# Fitting a minibinder to the loops of a DUF4920 domain

A site made mostly of loops poses an awkward chemical problem: aromatic side chains that favour burial lie beside charged residues and backbone groups that give up water only at a cost. The DUF4920 domain-containing protein of a Gemmatimonadaceae bacterium offered such a site to a 67-residue minibinder. Every structure and outcome described here was computed, and none was measured.

Target sequence: MRALRLALPLLTVALASATLPAQSPVDSAVVFRGAAVPTGAAIAVPQLLTGARTFTDRSVIVEGVITNECTEKGCWMQVAPSETESGMRVTFKDYGFFIPQTMVGRRARMAGVTKVTTHSKAAADHLIAEGAKLHRNADGTATEVQFVASGVELHKR

Starting binder: GRYERYREYLEDEEGYRDFMEFYRRYRKENKKKKKKKKKDDDEFPDEEFFEEFMKDFEEYIRRKRRQ

Computed backbone of the complex, before any changes:
């Protein structure tokens, strides 16, 4: 009396042992707006800002991370080296194209020129109301270096 | 916000194409109707333009879709 329990090996018919690719394709396509951005090397935002006067008449390719965008009409964004920085304001040539909302955190690749702008008090007030990060001069105006993009590519991180 | 429907047209490539076709035409007509005032760089589009544009664009889309 007392039969020893035989531990039968459980038949482990595992489903196909190949690990399924755990690719969750983010359905965010690259967003293209404005003119096609040329192929070629891009410069980073700090190099652009250091040489801002050099690029007022000469289109360049710039890359960075979108850290801010217009909360109303998609007329501008801010692009920086990293998500933790305020970034350079980017506007779109001649108001000729607009960006969608929810682009913050994406990488931008852009073609355009630099522009140094002193905004009137009223214009600075309006931009700040749209969510821009600007520093005011003592008289309530605001001076900044902008990038005027002829075209943009908005990529995933 | 008050721009939510506007932004929805910008999210979709087909919607954006229709939006931009209408927008370009509408800008040409708006330039004819209004005398240019001195503008700050960042006042475009103004609220009057935006409101009229959205009303007319949405009417255009309704006609195009026809129920």
């Amino acid at each position: 009396m007392r039969a020893l329990r035989l531990a039968l090996p459980l038949l482990t018919v595992a489903l196909a042992s190949a690990t399924l690719p755990a690719q969750s394709p983010v359905d965010s396509a690259v967003v293209f707006r404005g003119a096609a951005v040329p192929t070629g090397a891009a410069i980073a935002v700090p190099q652009l800002l250091t040489g801002a006067r050099t690029f007022t008449d000469r289109s360049v390719i710039v890359e960075g991370v979108i850290t801010n965008e217009c909360t109303e009409k998609g007329c501008w964004m801010q692009v920086a080296p990293s998500e933790t920085e305020s970034g350079m304001r980017v506007t779109f040539k001649d108001y000729g194209f607009f960006i969608p909302q929810t682009m913050v955190g994406r990488r931008a690749r852009m073609a355009g020129v630099t522009k140094v702008t002193t905004h009137s008090k009223a214009a600075a007030d309006h931009l700040i109301a749209e969510g821009a990060k600007l520093h005011r001069n003592a008289d309530g105006t605001a001076t900044e270096v902008q990038f005027v993009a002829s075209g943009v590519e908005l990529h995933k991180r | 916000g008050r721009y939510e429907r506007y932004r929805e047209y910008l999210e979709d490539e087909e919607g954006y194409r229709d939006f931009m076709e209408f927008y370009r035409r509408y800008r040409k007509e708006n330039k004819k109707k209004k005398k240019k005032k001195k503008k700050d760089d960042d006042e475009f589009p103004d609220e009057e333009f935006f409101e009229e544009f959205m009303k007319d664009f949405e009417e255009y889309i309704r006609r195009k879709r026809r129920q």

The site comprised the target's loops at Glu72–Gly74 and Asp94–Gln101, with nearby strand residues such as Arg33 and Arg89. All edits were made to the binder, and each variant was compared with the running best, initially the starting design.

## 1. E11L/Y16F/F19M/E43D

With E11L/Y16F/F19M/E43D, predicted affinity was much lower, and no reliable pose emerged. Binder residues Glu11 and Tyr16 had hydrogen-bonded to the target backbone at Gln101 and Phe98, respectively. Leucine and phenylalanine side chains cannot form such bonds, although the loss could not be assigned to any one edit.

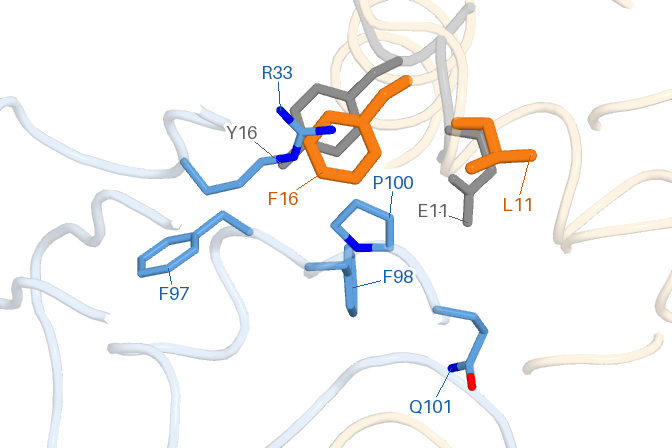
Y16F and E11L overlaid on the earlier pose near target Arg33, Phe98 and Gln101, with old side chains gray, new ones orange and target residues blue. Only one of the repeated predictions is pictured each time, with dashes for its possible hydrogen bonds; the description keeps to bonds found in a majority of the models.

## 2. P45F

P45F left predicted affinity essentially unchanged. The binder's loop proline had only grazed target Lys73, whereas phenylalanine lay against Lys73, Cys75 and Tyr95. This extra contact brought no evident benefit, and the edit was not kept.

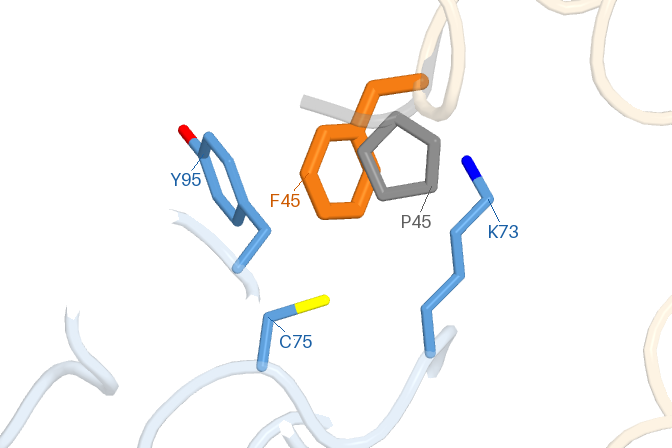
P45F beside target Lys73, Cys75 and Tyr95.

## 3. D42S

D42S also gave about the same predicted affinity and was set aside. Aspartate had brushed target Tyr95, and serine made no lasting contact, while the binder's Phe44 settled against target Lys73, Cys75 and Phe98. The loop seemed able to rearrange at little cost.

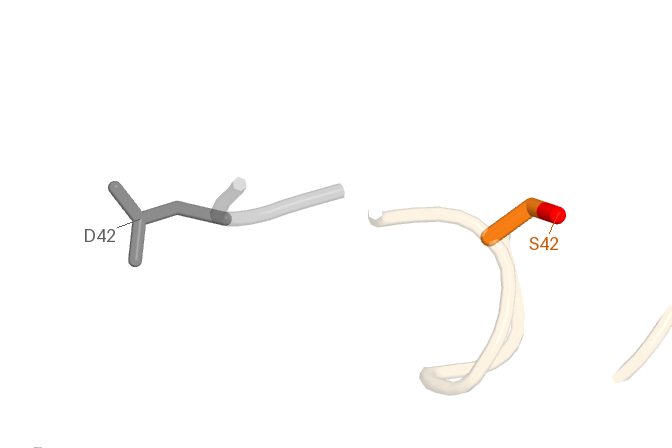
D42S, with the old binder overlaid on the new pose and no target residue near enough to draw.

## 4. Y3V/Y16F/D42N/P45G

Predicted affinity fell sharply with Y3V/Y16F/D42N/P45G, and the binder could not be placed with confidence. Its Tyr3 had rested on target Glu72 and Lys73 and hydrogen-bonded to the lysine; valine is shorter and nonpolar. Tyr16 again lost its hydroxyl. These tyrosines were likelier causes than the loop positions, which had tolerated other edits.

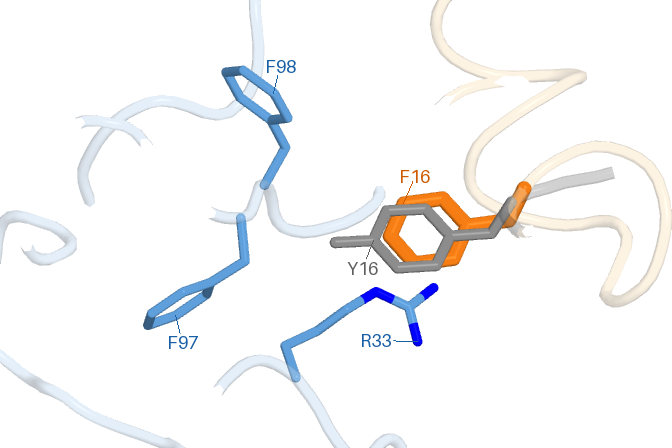
Y16F overlaid on the earlier pose near target Arg33, Phe97 and Phe98.

## 5. Y3L/Y16P/R27A/D40R

Y3L/Y16P/R27A/D40R gave far lower predicted affinity and no dependable pose. Besides removing the same tyrosines, it took away the binder's Arg27, which had donated hydrogen bonds to the backbone of target Asp94 and Tyr95. Proline may also have distorted the binder's second helix.

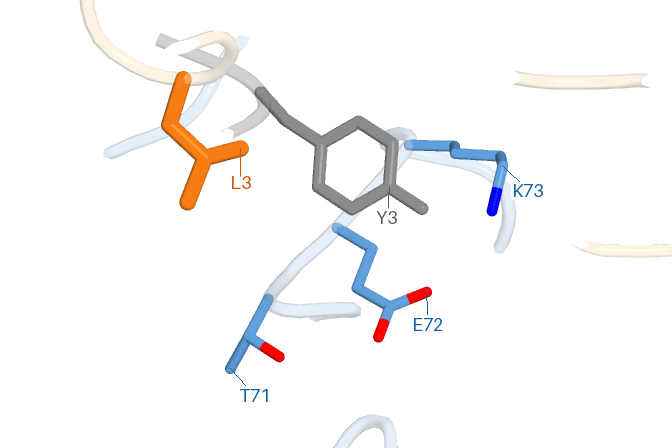
Y3L overlaid on the earlier pose near target Thr71, Glu72 and Lys73.

## 6. Y6F/R7Q/L10A/F19N

For Y6F/R7Q/L10A/F19N, predicted affinity was much lower and the pose unresolved. The binder's Leu10 and Phe19 had both lain against target Phe98, a ring that small alanine and polar asparagine would probably cover poorly. The edits also replaced the side chains bonded to the target backbone at Lys73 and Thr71.

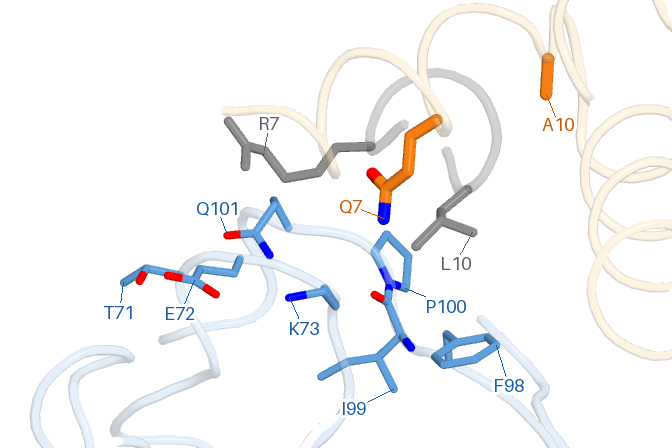
R7Q and L10A overlaid on the earlier pose near target Thr71, Phe98 and Gln101.

## 7. E13Q/F19Y/M20Q/D42N

E13Q/F19Y/M20Q/D42N lowered predicted affinity greatly, leaving no credible pose. Neutral glutamine could not preserve the salt bridge from binder Glu13 to target Arg33. The edits at 19 and 20 added polar groups where nonpolar side chains had met target Phe98, possibly raising the cost of shedding water.

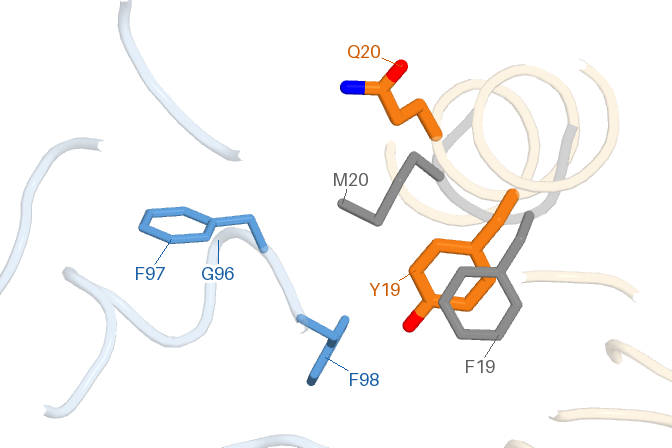
F19Y and M20Q overlaid on the earlier pose near target Gly96, Phe97 and Phe98.

## 8. P45D

Predicted affinity held roughly level with P45D, which was not adopted. Aspartate only skimmed target Lys73 and Tyr95. The pose shifted, bringing binder Asp42 against target Tyr95 and binder Phe44 against target Phe98, with a backbone hydrogen bond to Lys73. Position 45 had thus accepted both an acid and an aromatic ring.

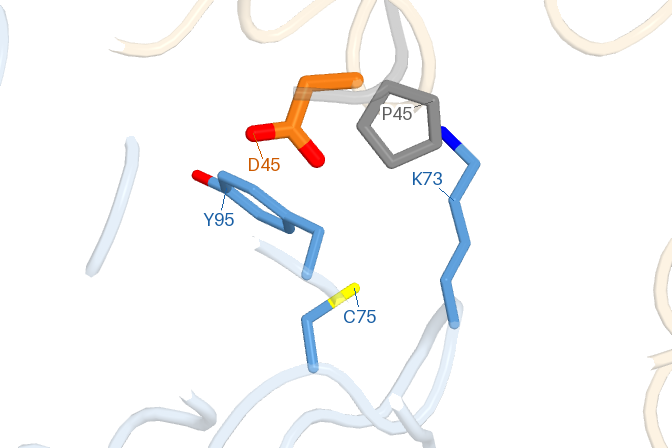
P45D near target Lys73, Cys75 and Tyr95, with the old binder overlaid on the new pose.

## 9. Y3G/R7L/Y16R/E47Q

Y3G/R7L/Y16R/E47Q had far lower predicted affinity, and its placement was uncertain. Glycine removed the binder's ring from target Glu72 and Lys73, and glutamine gave up a salt bridge to that lysine. Arginine at 16 may have been repelled by target Arg33. The effect of leucine at 7 could not be separated from these.

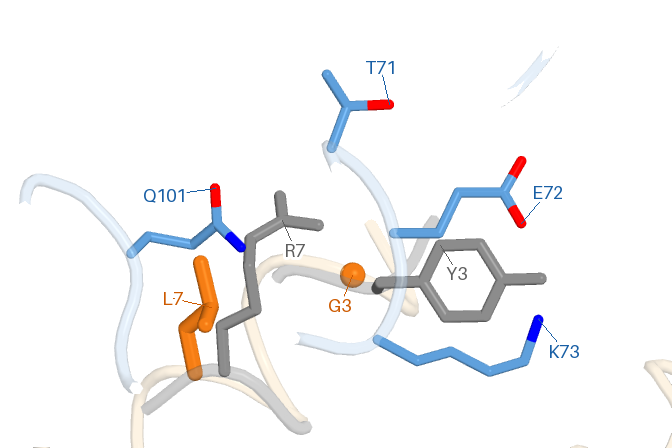
R7L and Y3G overlaid on the earlier pose near target Glu72, Lys73 and Gln101.

## 10. Y6M/E11N/R27K/P45F

With Y6M/E11N/R27K/P45F, predicted affinity was higher, and this variant became the running best. The binder's Asn11 kept the hydrogen bond to the backbone of target Gln101 and added contact with Pro100. Its Phe45 lay against target Lys73 and Tyr95, with a backbone hydrogen bond to the latter.

Some hydrogen bonds to the target backbone disappeared. Binder Met6 touched Lys73 without one, Lys27 retained only that to Asp94, and the unedited Arg7 let go of Thr71. Improved packing may have outweighed these losses, but P45F alone had been neutral, and the other edits were not isolated.

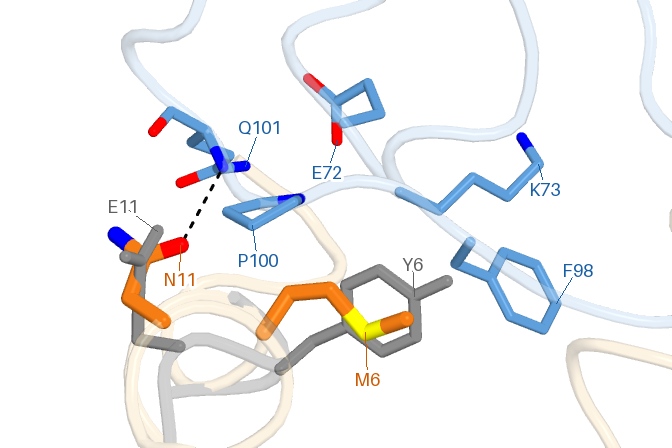
E11N and Y6M near target Lys73, Pro100 and Gln101.

## 11. N11R/F19H/F44M/F50Q

N11R/F19H/F44M/F50Q brought a large drop in predicted affinity, with no trustworthy pose. The binder's Phe19 and Phe50 had both contacted target Phe98, so histidine and glutamine made its surroundings more polar. Arginine may also have been too long for the place Asn11 occupied beside target Pro100 and Gln101.

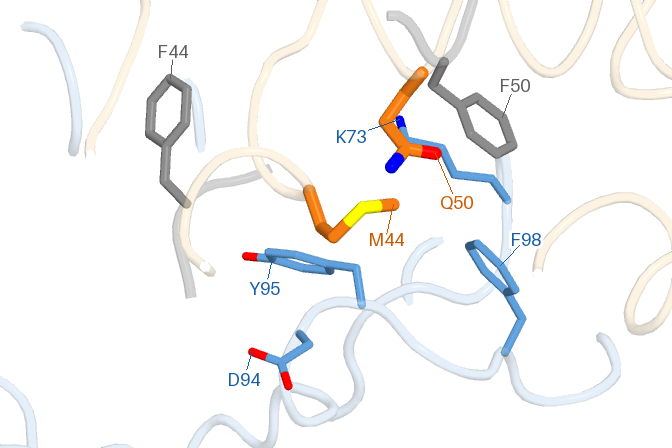
F50Q and F44M overlaid on the earlier pose near target Lys73, Tyr95 and Phe98.

## 12. Y3F/M6F/Y23F/F50M

Predicted affinity was much lower for Y3F/M6F/Y23F/F50M, although a pose was obtained. Binder Phe3 packed as tyrosine had, and Phe6 gained contact with target Phe98. However, Phe23 lacked the hydroxyl that had bonded to the backbone of target Tyr95, Met50 no longer reached target Phe98, and the binder's Phe45 left target Lys73. These losses may have contributed, but did not clearly account for so large a fall.

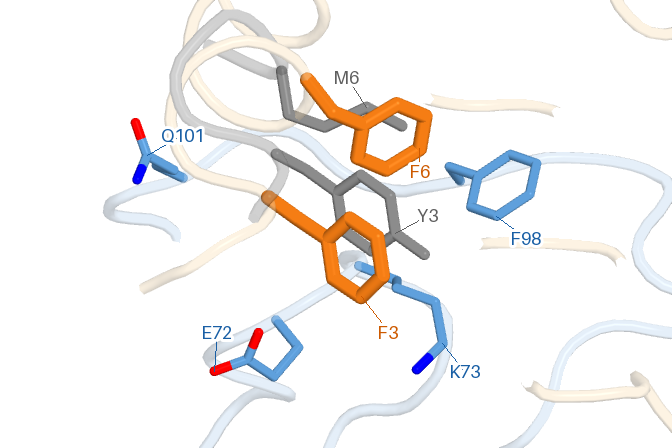
M6F and Y3F near target Glu72, Lys73 and Phe98.

## 13. R2A/Y16I/R17E/F45Y

R2A/Y16I/R17E/F45Y reduced predicted affinity severely and yielded no firm pose. Binder Arg2 had bonded to target Glu72 through its backbone, which alanine retains, and Arg17 had made no regular contact. Isoleucine at 16 was a plausible cause, lacking both the ring that met target Arg33 and the hydroxyl for the Phe98 backbone.

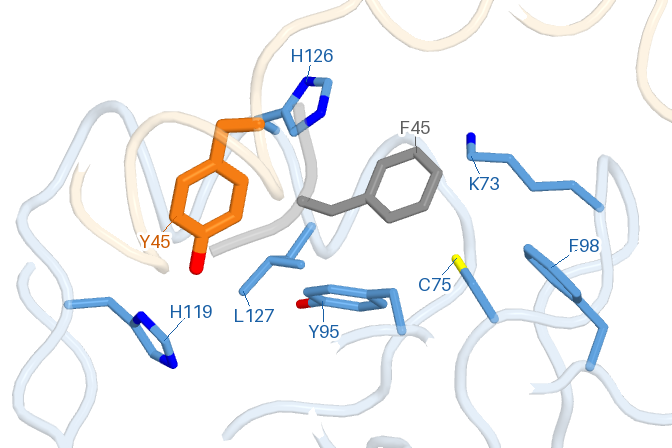
F45Y overlaid on the earlier pose near target Lys73, Tyr95 and Phe98.

## 14. R7M

R7M raised predicted affinity and was carried forward into the running best. Arginine had touched only target Gln101, whereas methionine nestled among Glu72, Lys73, Gly74, Pro100 and Gln101, spanning both loops. A flexible, uncharged side chain probably suited this space because it could be buried cheaply without placing positive charge near Lys73.

Elsewhere, binder Met6 moved from target Lys73 to Phe98, Asn11 added a hydrogen bond to target Gln101, and Glu43 formed a salt bridge with target Arg89. The binder's Arg2 and Tyr16 lost their hydrogen bonds, suggesting that neither bond was indispensable.

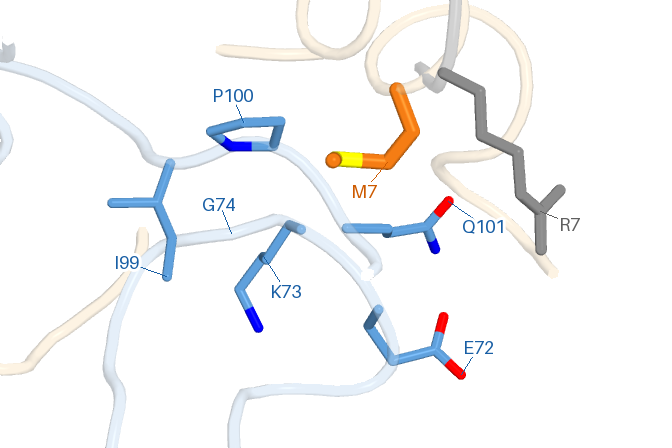
R7M among target Glu72, Lys73, Gly74, Pro100 and Gln101.

## 15. Y16R/F19A/E43K/F44M

Y16R/F19A/E43K/F44M left predicted affinity far lower and the pose undetermined. The binder's Glu43 had paired with target Arg89 and hydrogen-bonded to Tyr95 and Gln146; lysine reversed its charge. The edits at 16 and 19 also stripped aromatic rings from around target Phe98.

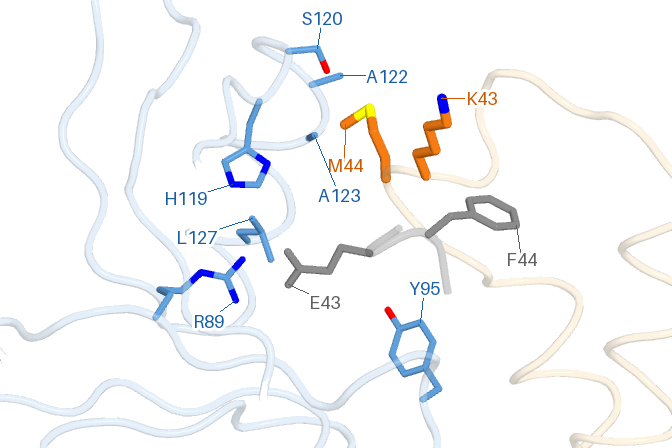
E43K and F44M overlaid on the earlier pose near target Arg89 and Tyr95.

## 16. L10W/E13W/Y23L/F45Q

Predicted affinity was much lower with L10W/E13W/Y23L/F45Q, and no convincing pose was found. Tryptophan at 10 may have crowded target Phe98, while at 13 it could not form the salt bridge with target Arg33. Binder Leu23 and Gln45 lacked the hydroxyl and ring, respectively, that had engaged target Tyr95.

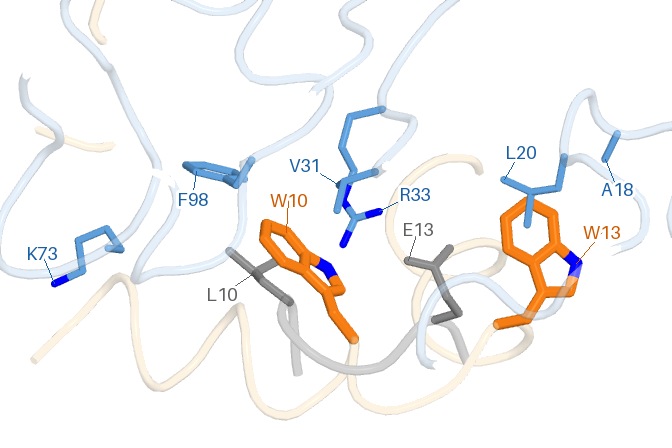
L10W and E13W overlaid on the earlier pose near target Arg33 and Phe98.

## What the predictions favoured

The best design overall was variant 14, carrying Y6M/R7M/E11N/R27K/P45F. Its predicted affinity was far higher than that of the starting design, and its interface was modelled with confidence.

Final binder: GRYERMMEYLNDEEGYRDFMEFYRRYKKENKKKKKKKKKDDDEFFDEEFFEEFMKDFEEYIRRKRRQ

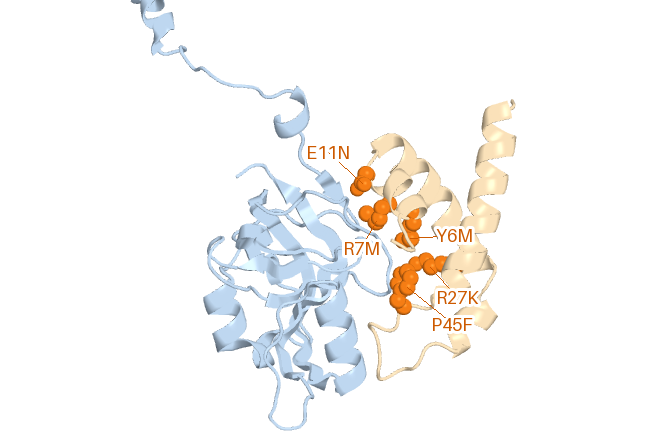
The final complex, with the target pale blue, the binder pale orange and side chains that differ from the start as orange spheres.

The predictions favoured a nonpolar enclosure for target Phe98, built from binder Met6, Leu10, Tyr16, Phe19, Tyr23 and Phe50. Methionine at 7, between the target loops, was the only edit shown to help on its own. Binder Tyr3 and Phe45 supplied rings against target Lys73, although position 45 had been tolerant in the starting design. Polar anchors completed the interface: Asn11 to target Gln101, the Tyr23 hydroxyl to the target's Tyr95 backbone, and acids at 13, 42 and 43 to target Arg33, Lys115 and Arg89, respectively.

The models argued against small or polar replacements around target Phe98, loss of the binder's tyrosines at 3, 16 and 23, and removal or reversal of the charges facing the target's arginines. Because those edits always came in groups, each individual warning remained an inference.